# Design review: a minibinder against a bacterial DUF1287 domain-containing protein

Target sequence: MLHLEEVWVYRALGIDLQKLVHEDMRDNFSAYPSTRIWGLTKPDSNIDHRRVPNLQTFFKRHGTMLPITNNADTYKAGDIVTWMLPGNLPHIGIVVDTYAVDNKTPLIVHNIGAGSQREDVLFRYKITGHYRY

Starting binder sequence: QNYDKELDDDYGVRLKSEDEEYSVTIEKDDDGEISYYLQSKDADGNLIAKRIPEDKVKGNTVNEVIKDLEKLLGIKLEIIEVIEI

Computed backbone of the complex, before any changes:
Amino acid sequence: MLHLEEVWVYRALGIDLQKLVHEDMRDNFSAYPSTRIWGLTKPDSNIDHRRVPNLQTFFKRHGTMLPITNNADTYKAGDIVTWMLPGNLPHIGIVVDTYAVDNKTPLIVHNIGAGSQREDVLFRYKITGHYRY
Amino acid sequence: QNYDKELDDDYGVRLKSEDEEYSVTIEKDDDGEISYYLQSKDADGNLIAKRIPEDKVKGNTVNEVIKDLEKLLGIKLEIIEVIEI
Repeated sequence: MLHLEEVWVYRALGIDLQKLVHEDMRDNFSAYPSTRIWGLTKPDSNIDHRRVPNLQTFFKRHGTMLPITNNADTYKAGDIVTWMLPGNLPHIGIVVDTYAVDNKTPLIVHNIGAGSQREDVLFRYKITGHYRY
Repeated sequence: QNYDKELDDDYGVRLKSEDEEYSVTIEKDDDGEISYYLQSKDADGNLIAKRIPEDKVKGNTVNEVIKDLEKLLGIKLEIIEVIEI
């Protein structure tokens, strides 16, 4: 229930990522960064799906990892993008089918601050991942 | 930073240090258990997190928890976001 940012991504994609991530981590824990980052020895279905590094691993394993580019037209509606915010803070959002004032850069739906927002933030932070599922 | 809401099942809180070298994530799992993680980078630039002992954090509101964390860590923390469920 905490970290709704990651839960909101599940709902926007229309999939049960909590179940999918847990099952994949249960069967493939060594592929996930949980030991390296958090020192964990086993999956925790109550929280694993809320952590951006685990979602990145999940989408790399079961979706398609795409190149990170400075070219806005390589980011298509429905794509997942991850960033690192100031403070070494992982962040996640979804590319949508509307555009910024330049009519070229797609907006991002993400959950930051006062809830779900459509914002011109695709290139505002360091992109750490680009995925299609 | 006068955010006086209780830590309950409707909120997530993300904090950063002034120098942007650290963040603290307050996480609540589906069973309502709260944990605190200090996040930074290792020498290779990879994300690492260290769990902060929960018994050292006594506050019941976001502001009280921030004060406890600042005392425990010796750094100033700013709210990046509060995520409602």

All structures and binding outcomes here are computed predictions, not assay results.

## The binder's strands and C-terminus

Round 1 mutates binder glutamate 27 to tyrosine, lysine 28 to valine and glutamine 39 to methionine. Predicted affinity falls sharply relative to the starting design. Glu27 had formed a salt bridge with target Arg51, Lys28 a backbone hydrogen bond to target Arg50, and Gln39 only glancing contacts. The variant cannot be placed reliably, so the lost charge pairing is only a possible cause.

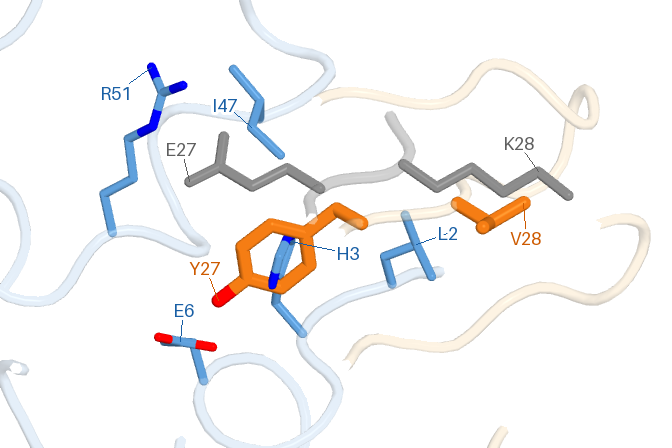
Glutamate 27 to tyrosine and lysine 28 to valine on the earlier pose, with old side chains gray, new ones orange and target residues, including Ile47 and Arg51, blue. Dashes in these pictures mark polar contacts in a single prediction; only those that persist from model to model count as bonds in the text.

In round 2, when glutamate 21 to aspartate, tyrosine 22 to phenylalanine and alanine 49 to leucine enter the starting design, modelled binding declines steeply. Originally, Glu21 hydrogen-bonds through its backbone to target Asn88, Tyr22 grazes target Gly87, and Ala49 pairs backbones with target Ile37. No dependable pose shows which change matters.

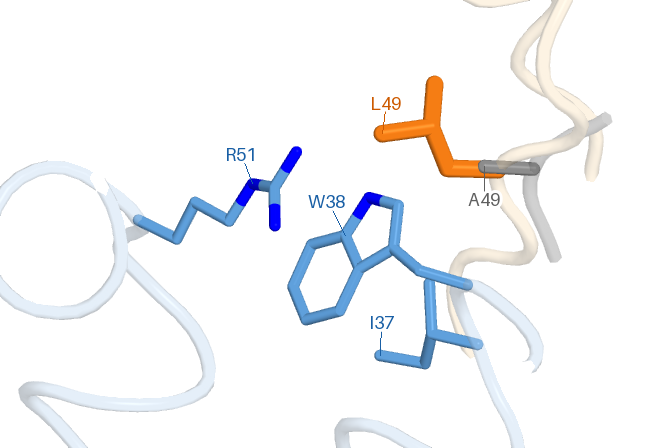
Alanine 49 to leucine on the earlier pose, with target Ile37, Trp38 and Arg51.

Round 3's variant, leucine 47 to arginine with glutamate 84 to alanine, appears to have far lower predicted affinity than the starting design. Leu47 had rested against target Ile37 and Pro90, while Glu84 only brushed target Asn111. The new pose is uncertain, but a charged arginine plausibly suits that nonpolar patch poorly.

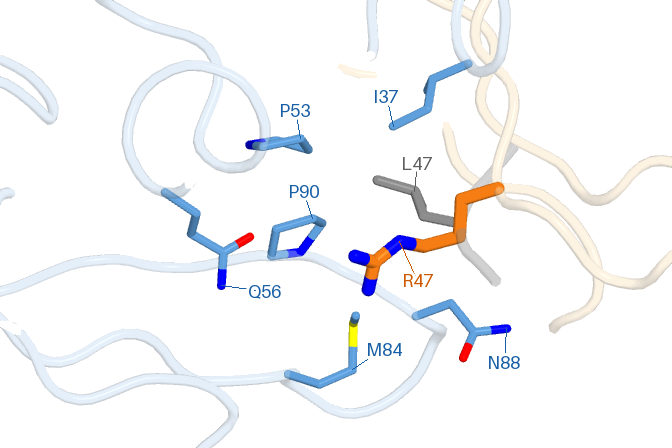
Leucine 47 to arginine, with target Ile37, Met84 and Pro90.

Expected affinity after round 4's glutamate 84 to aspartate and isoleucine 85 to methionine: about unchanged. The pose shifts, and binder residue 85 leaves target Met1 and Leu4 for Ile112, perhaps an even trade of hydrophobic contacts. Asp84 finds no lasting partner. The starting design stays.

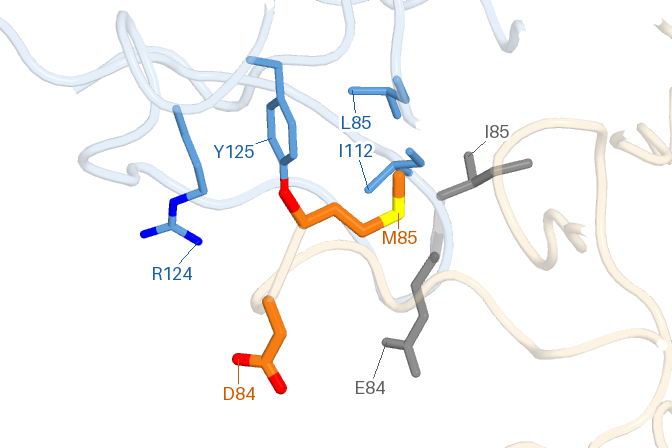
Isoleucine 85 to methionine and glutamate 84 to aspartate, with the old binder on the new pose and target Ile112 and Tyr125.

With serine 23 to alanine, alanine 49 to valine and isoleucine 83 to valine, round 5's binder is predicted to hold the target far less firmly. The original residues meet target Gly87, Ile37 and Asn111, respectively. Separate patches change together and no trustworthy pose results, leaving the cause open.

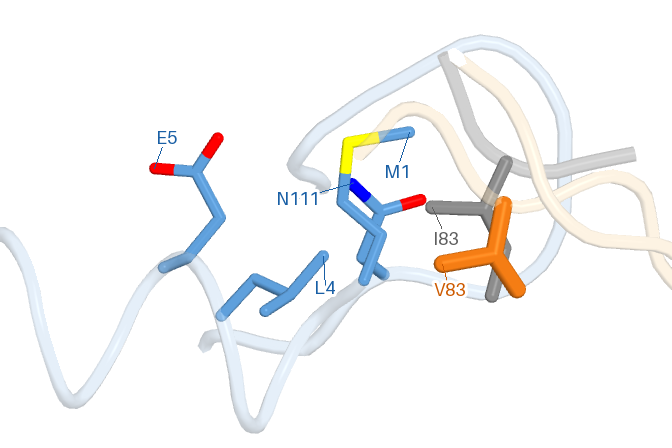
Isoleucine 83 to valine, with target Met1, Leu4 and Asn111.

Following round 6's mutations of tyrosine 37, leucine 47 and glutamate 84, each to methionine, computed affinity decreases. Tyr37 had lain against target Trp38, and Leu47 against target Ile37 and Pro90. Flexible methionines may fit these surfaces less well than a ring and a branched chain, though the variant's placement is unresolved.

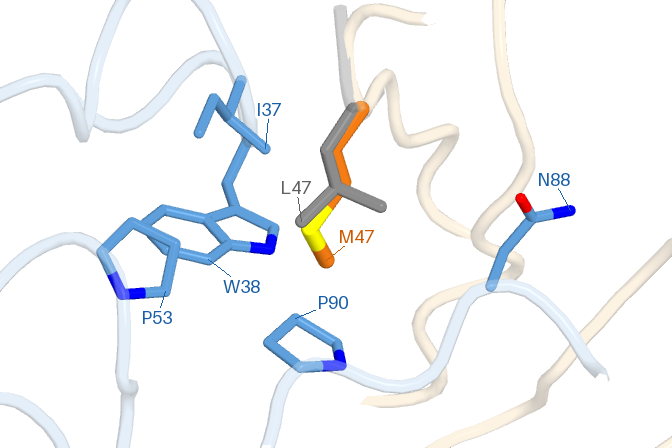
Leucine 47 to methionine, with target Ile37, Trp38 and Pro90.

## Around target Leu89 and Arg50

When round 7 introduces glutamine 39 to asparagine and asparagine 63 to lysine, predicted binding improves, making this the best design so far. Binder residue 39 still only skims the target, and residue 63 has no stable contact before or after. Elsewhere, Thr25 reaches target Leu89, Asp30 pairs backbones with target Asn46, and Tyr37 hydrogen-bonds to target Arg51, while Lys41 loses its hydrogen bond to target Asn88. The benefit seems indirect, and neither mutation can be credited alone.

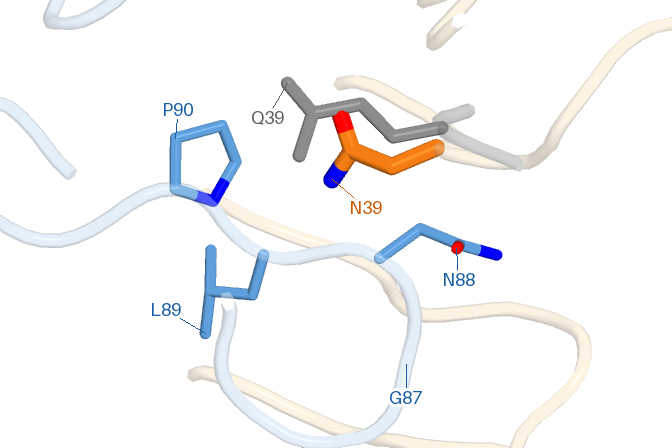
Glutamine 39 to asparagine, with target Gly87 through Pro90.

Round 8's variant, glycine 12 to alanine with glutamate 84 to proline, shows much higher modelled affinity than the best design so far. Both mutations carry forward. Ala12 touches target Leu89, where glycine made no steady contact, and residue 84's backbone hydrogen bond moves from target Gly113 to Asn111. In the shifted pose, Ser23 also meets target Leu89 and Asp10 forms a salt bridge with target Arg50, while Glu20 releases target Pro86 and Gly87. Better burial of the leucine may help, as may the reduced backbone flexibility that both mutations bring.

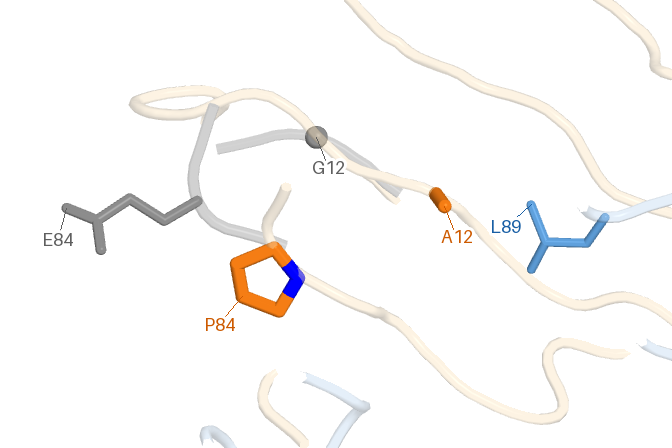
Glutamate 84 to proline and glycine 12 to alanine, with the old binder on the new pose and target Leu89.

Predicted affinity after round 9's arginine 14 to isoleucine and glutamate 27 to glycine: reduced. Ile14 keeps the arginine's contact with target Leu89, but Gly27 gives up the salt bridge to target Arg51 and most contact with target Ile47. That makes the missing glutamate the likelier cause, although it is not tested alone.

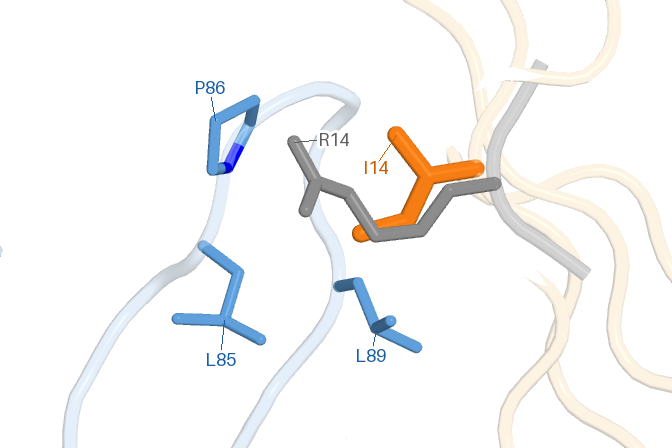
Arginine 14 to isoleucine, with target Leu85, Pro86 and Leu89.

With aspartate 10 to alanine, serine 40 to glycine and asparagine 46 to aspartate, round 10's binder is expected to hold the target more firmly, and it becomes the best design so far. Ala10 loses the salt bridge to target Arg50, but binder Asp9 takes it over, and Ile85 gains a backbone hydrogen bond to target His3. Binder residues 40 and 46 still only graze target Asn88 and Arg36, respectively. A negative charge near that arginine could help, but the contacts do not clearly explain the gain.

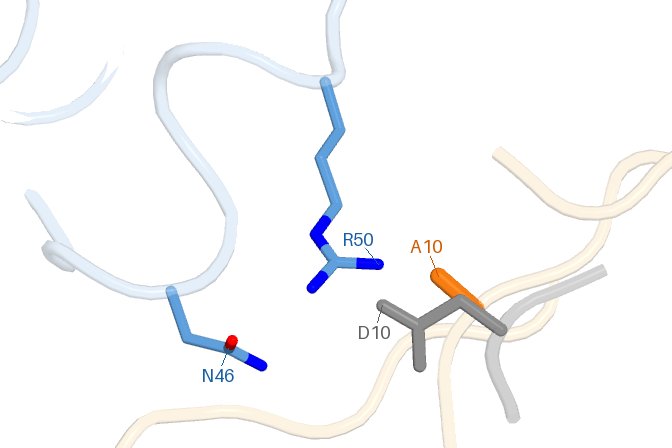
Aspartate 10 to alanine, with target Asn46 and Arg50.

## The target's Gly87 loop and Arg36–Trp38 helix

Following serine 23 to aspartate and isoleucine 85 to asparagine in round 11, computed affinity drops far below that of the best design so far. Ser23 had hydrogen-bonded to target Gly87 beside Leu89, and Ile85's backbone to target His3. No reliable pose emerges, but a carboxylate could be costly to bury against that stretch of backbone and leucine.

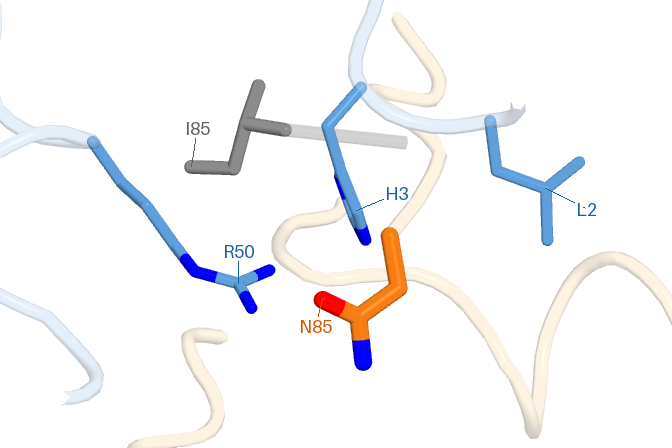
Isoleucine 85 to asparagine on the earlier pose, with target Leu2, His3 and Arg50.

When round 12 brings in aspartate 9 to glycine and leucine 47 to valine, predicted binding declines. Gly9 forfeits the salt bridge to target Arg50. Val47 still touches target Ile37 and Pro90 and adds Met84, but loses the backbone hydrogen bond to target Arg36, while Ala49 leaves target Trp38. Either mutation could be responsible.

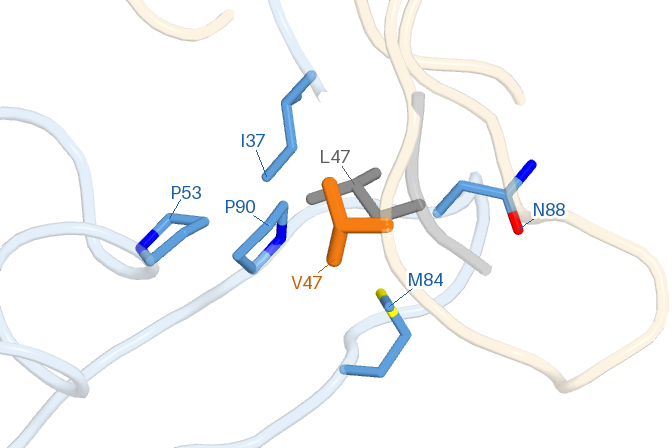
Leucine 47 to valine, with target Ile37, Met84 and Pro90.

Round 13's variant, glutamate 21 to aspartate with serine 23 to alanine, seems about equal to the best design so far in modelled affinity, and is not kept. Asp21 stays against target Pro86, and Ala23 retains both the backbone pairing with target Gly87 and the contact with target Leu89. The serine hydroxyl looks dispensable here, though new contacts from Asn39 and Leu47 to target Asn88 may compensate.

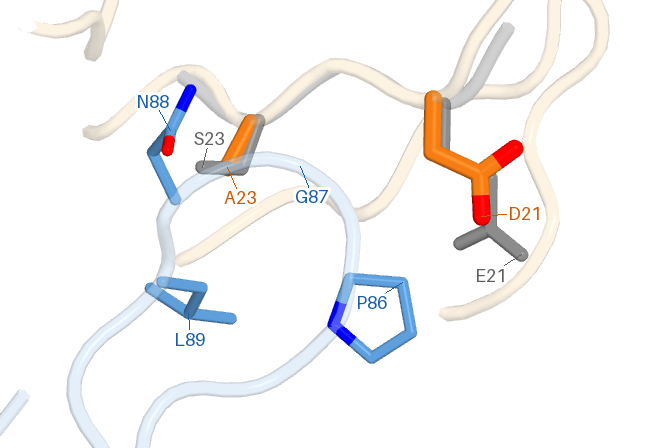
Serine 23 to alanine and glutamate 21 to aspartate, with target Pro86 through Leu89.

Expected affinity after round 14's glutamine 1 to glutamate and leucine 47 to valine: reduced. Glu1 loses the glutamine's hydrogen bond and packing with target Gly113, and round 12's losses at target Arg36 and Trp38 recur. The repetition suggests that the shorter valine seats this strand less well on the helix, though neither round isolates it.

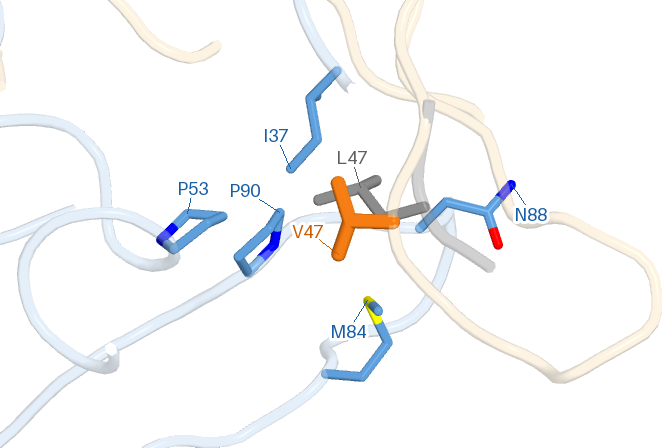
Leucine 47 to valine, with target Ile37, Pro53, Met84, Asn88 and Pro90.

With asparagine 39 to serine, alanine 49 to leucine and proline 84 to lysine, round 15's binder is predicted to grip the target less firmly. Ser39 adds a hydrogen bond to target Asn88, Leu49 adds packing against target Ile37, and Lys84 keeps the backbone bond to target Asn111. However, Leu47 loses its bond to target Arg36. Extra bulk may displace the strand, or proline's rigidity may be missed.

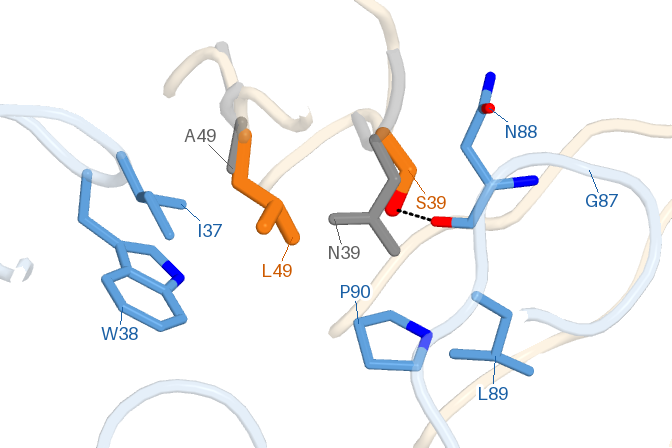
Alanine 49 to leucine and asparagine 39 to serine, with target Ile37, Trp38 and Asn88.

Following round 16's serine 23 to proline and valine 82 to glutamate, computed affinity decreases greatly. Pro23 touches target Gly87 but no longer hydrogen-bonds to it, and Glu82 loses the valine's faint contact with target Gly113. The pose shifts, separating Arg14 from target Leu89 and Glu27 from target Ile47. Unlike serine and alanine, proline has no backbone amide hydrogen, which probably disrupts the pairing.

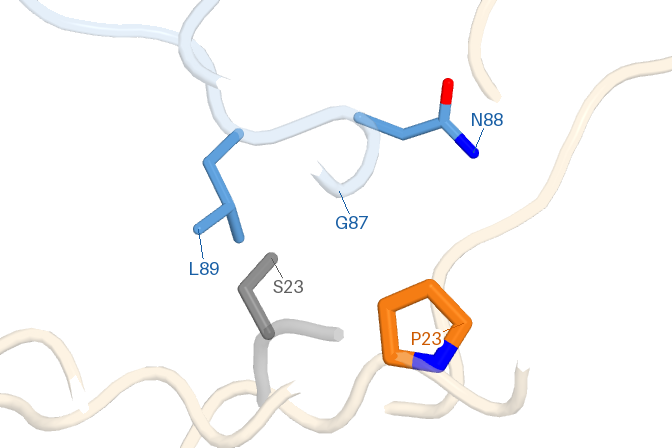
Serine 23 to proline, with target Gly87, Asn88 and Leu89.

When round 17 introduces tyrosine 37 to isoleucine and glycine 40 to arginine, modelled binding declines sharply. Binder Ile37 loses the tyrosine's contact with target Trp38, while Arg40, like the glycine, merely brushes target Asn88. Backbone bonds to target Arg36 and His3 also disappear. Loss of aromatic packing would be consistent with round 6, but the bulky arginine may contribute.

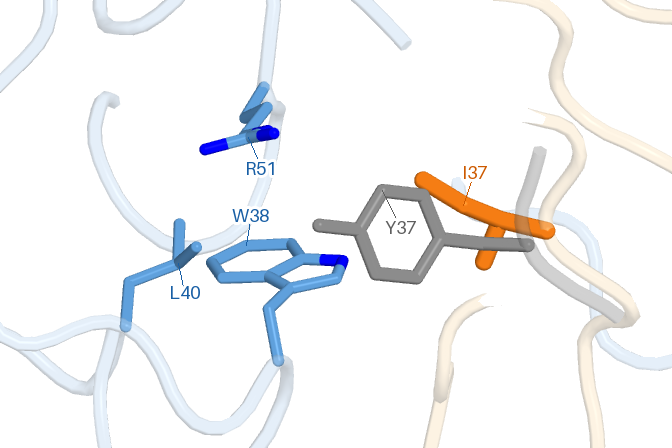
Tyrosine 37 to isoleucine, with target Trp38, Leu40 and Arg51.

## The whole interface

The best design overall comes from round 10. It combines aspartate 10 to alanine, glycine 12 to alanine, glutamine 39 to asparagine, serine 40 to glycine, asparagine 46 to aspartate, asparagine 63 to lysine and glutamate 84 to proline. It is predicted to bind far better than the starting design, with a confidently modelled interface.

Final binder sequence: QNYDKELDDAYAVRLKSEDEEYSVTIEKDDDGEISYYLNGKDADGDLIAKRIPEDKVKGNTVKEVIKDLEKLLGIKLEIIEVIPI

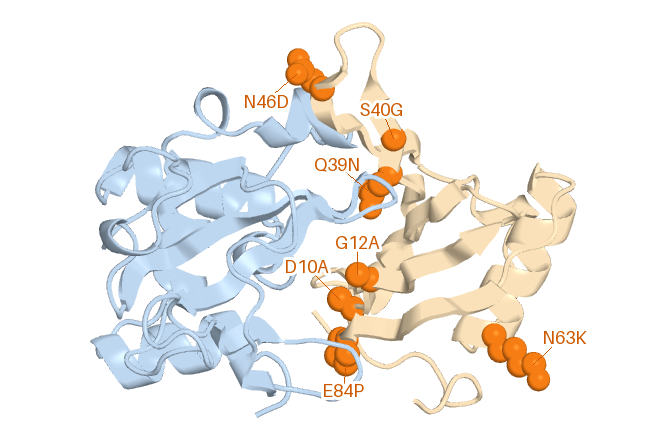
The final complex, with the target pale blue, the binder pale orange and side chains that differ from the start as orange spheres.

The predictions favor a binder that hydrogen-bonds to the target's backbone at Gly87 and Ile37 and covers the nonpolar surface nearby. That suggests a small, neutral serine or alanine at binder position 23 and alanine at 49. Binder Ala12 and Arg14 cover target Leu89, Leu47 fits target Ile37 and Pro90, and aromatic Tyr37 meets target Trp38. Acidic side chains at binder positions 9 and 27 complement target Arg50 and Arg51, while Pro84 may steady the C-terminus beside target Asn111.

The predictions disfavor variants with proline or aspartate at binder position 23, larger residues at 49, or replacements for Tyr37 or Leu47, as well as those that remove a salt bridge without a substitute. Because every round combines mutations, each of these preferences remains an inference.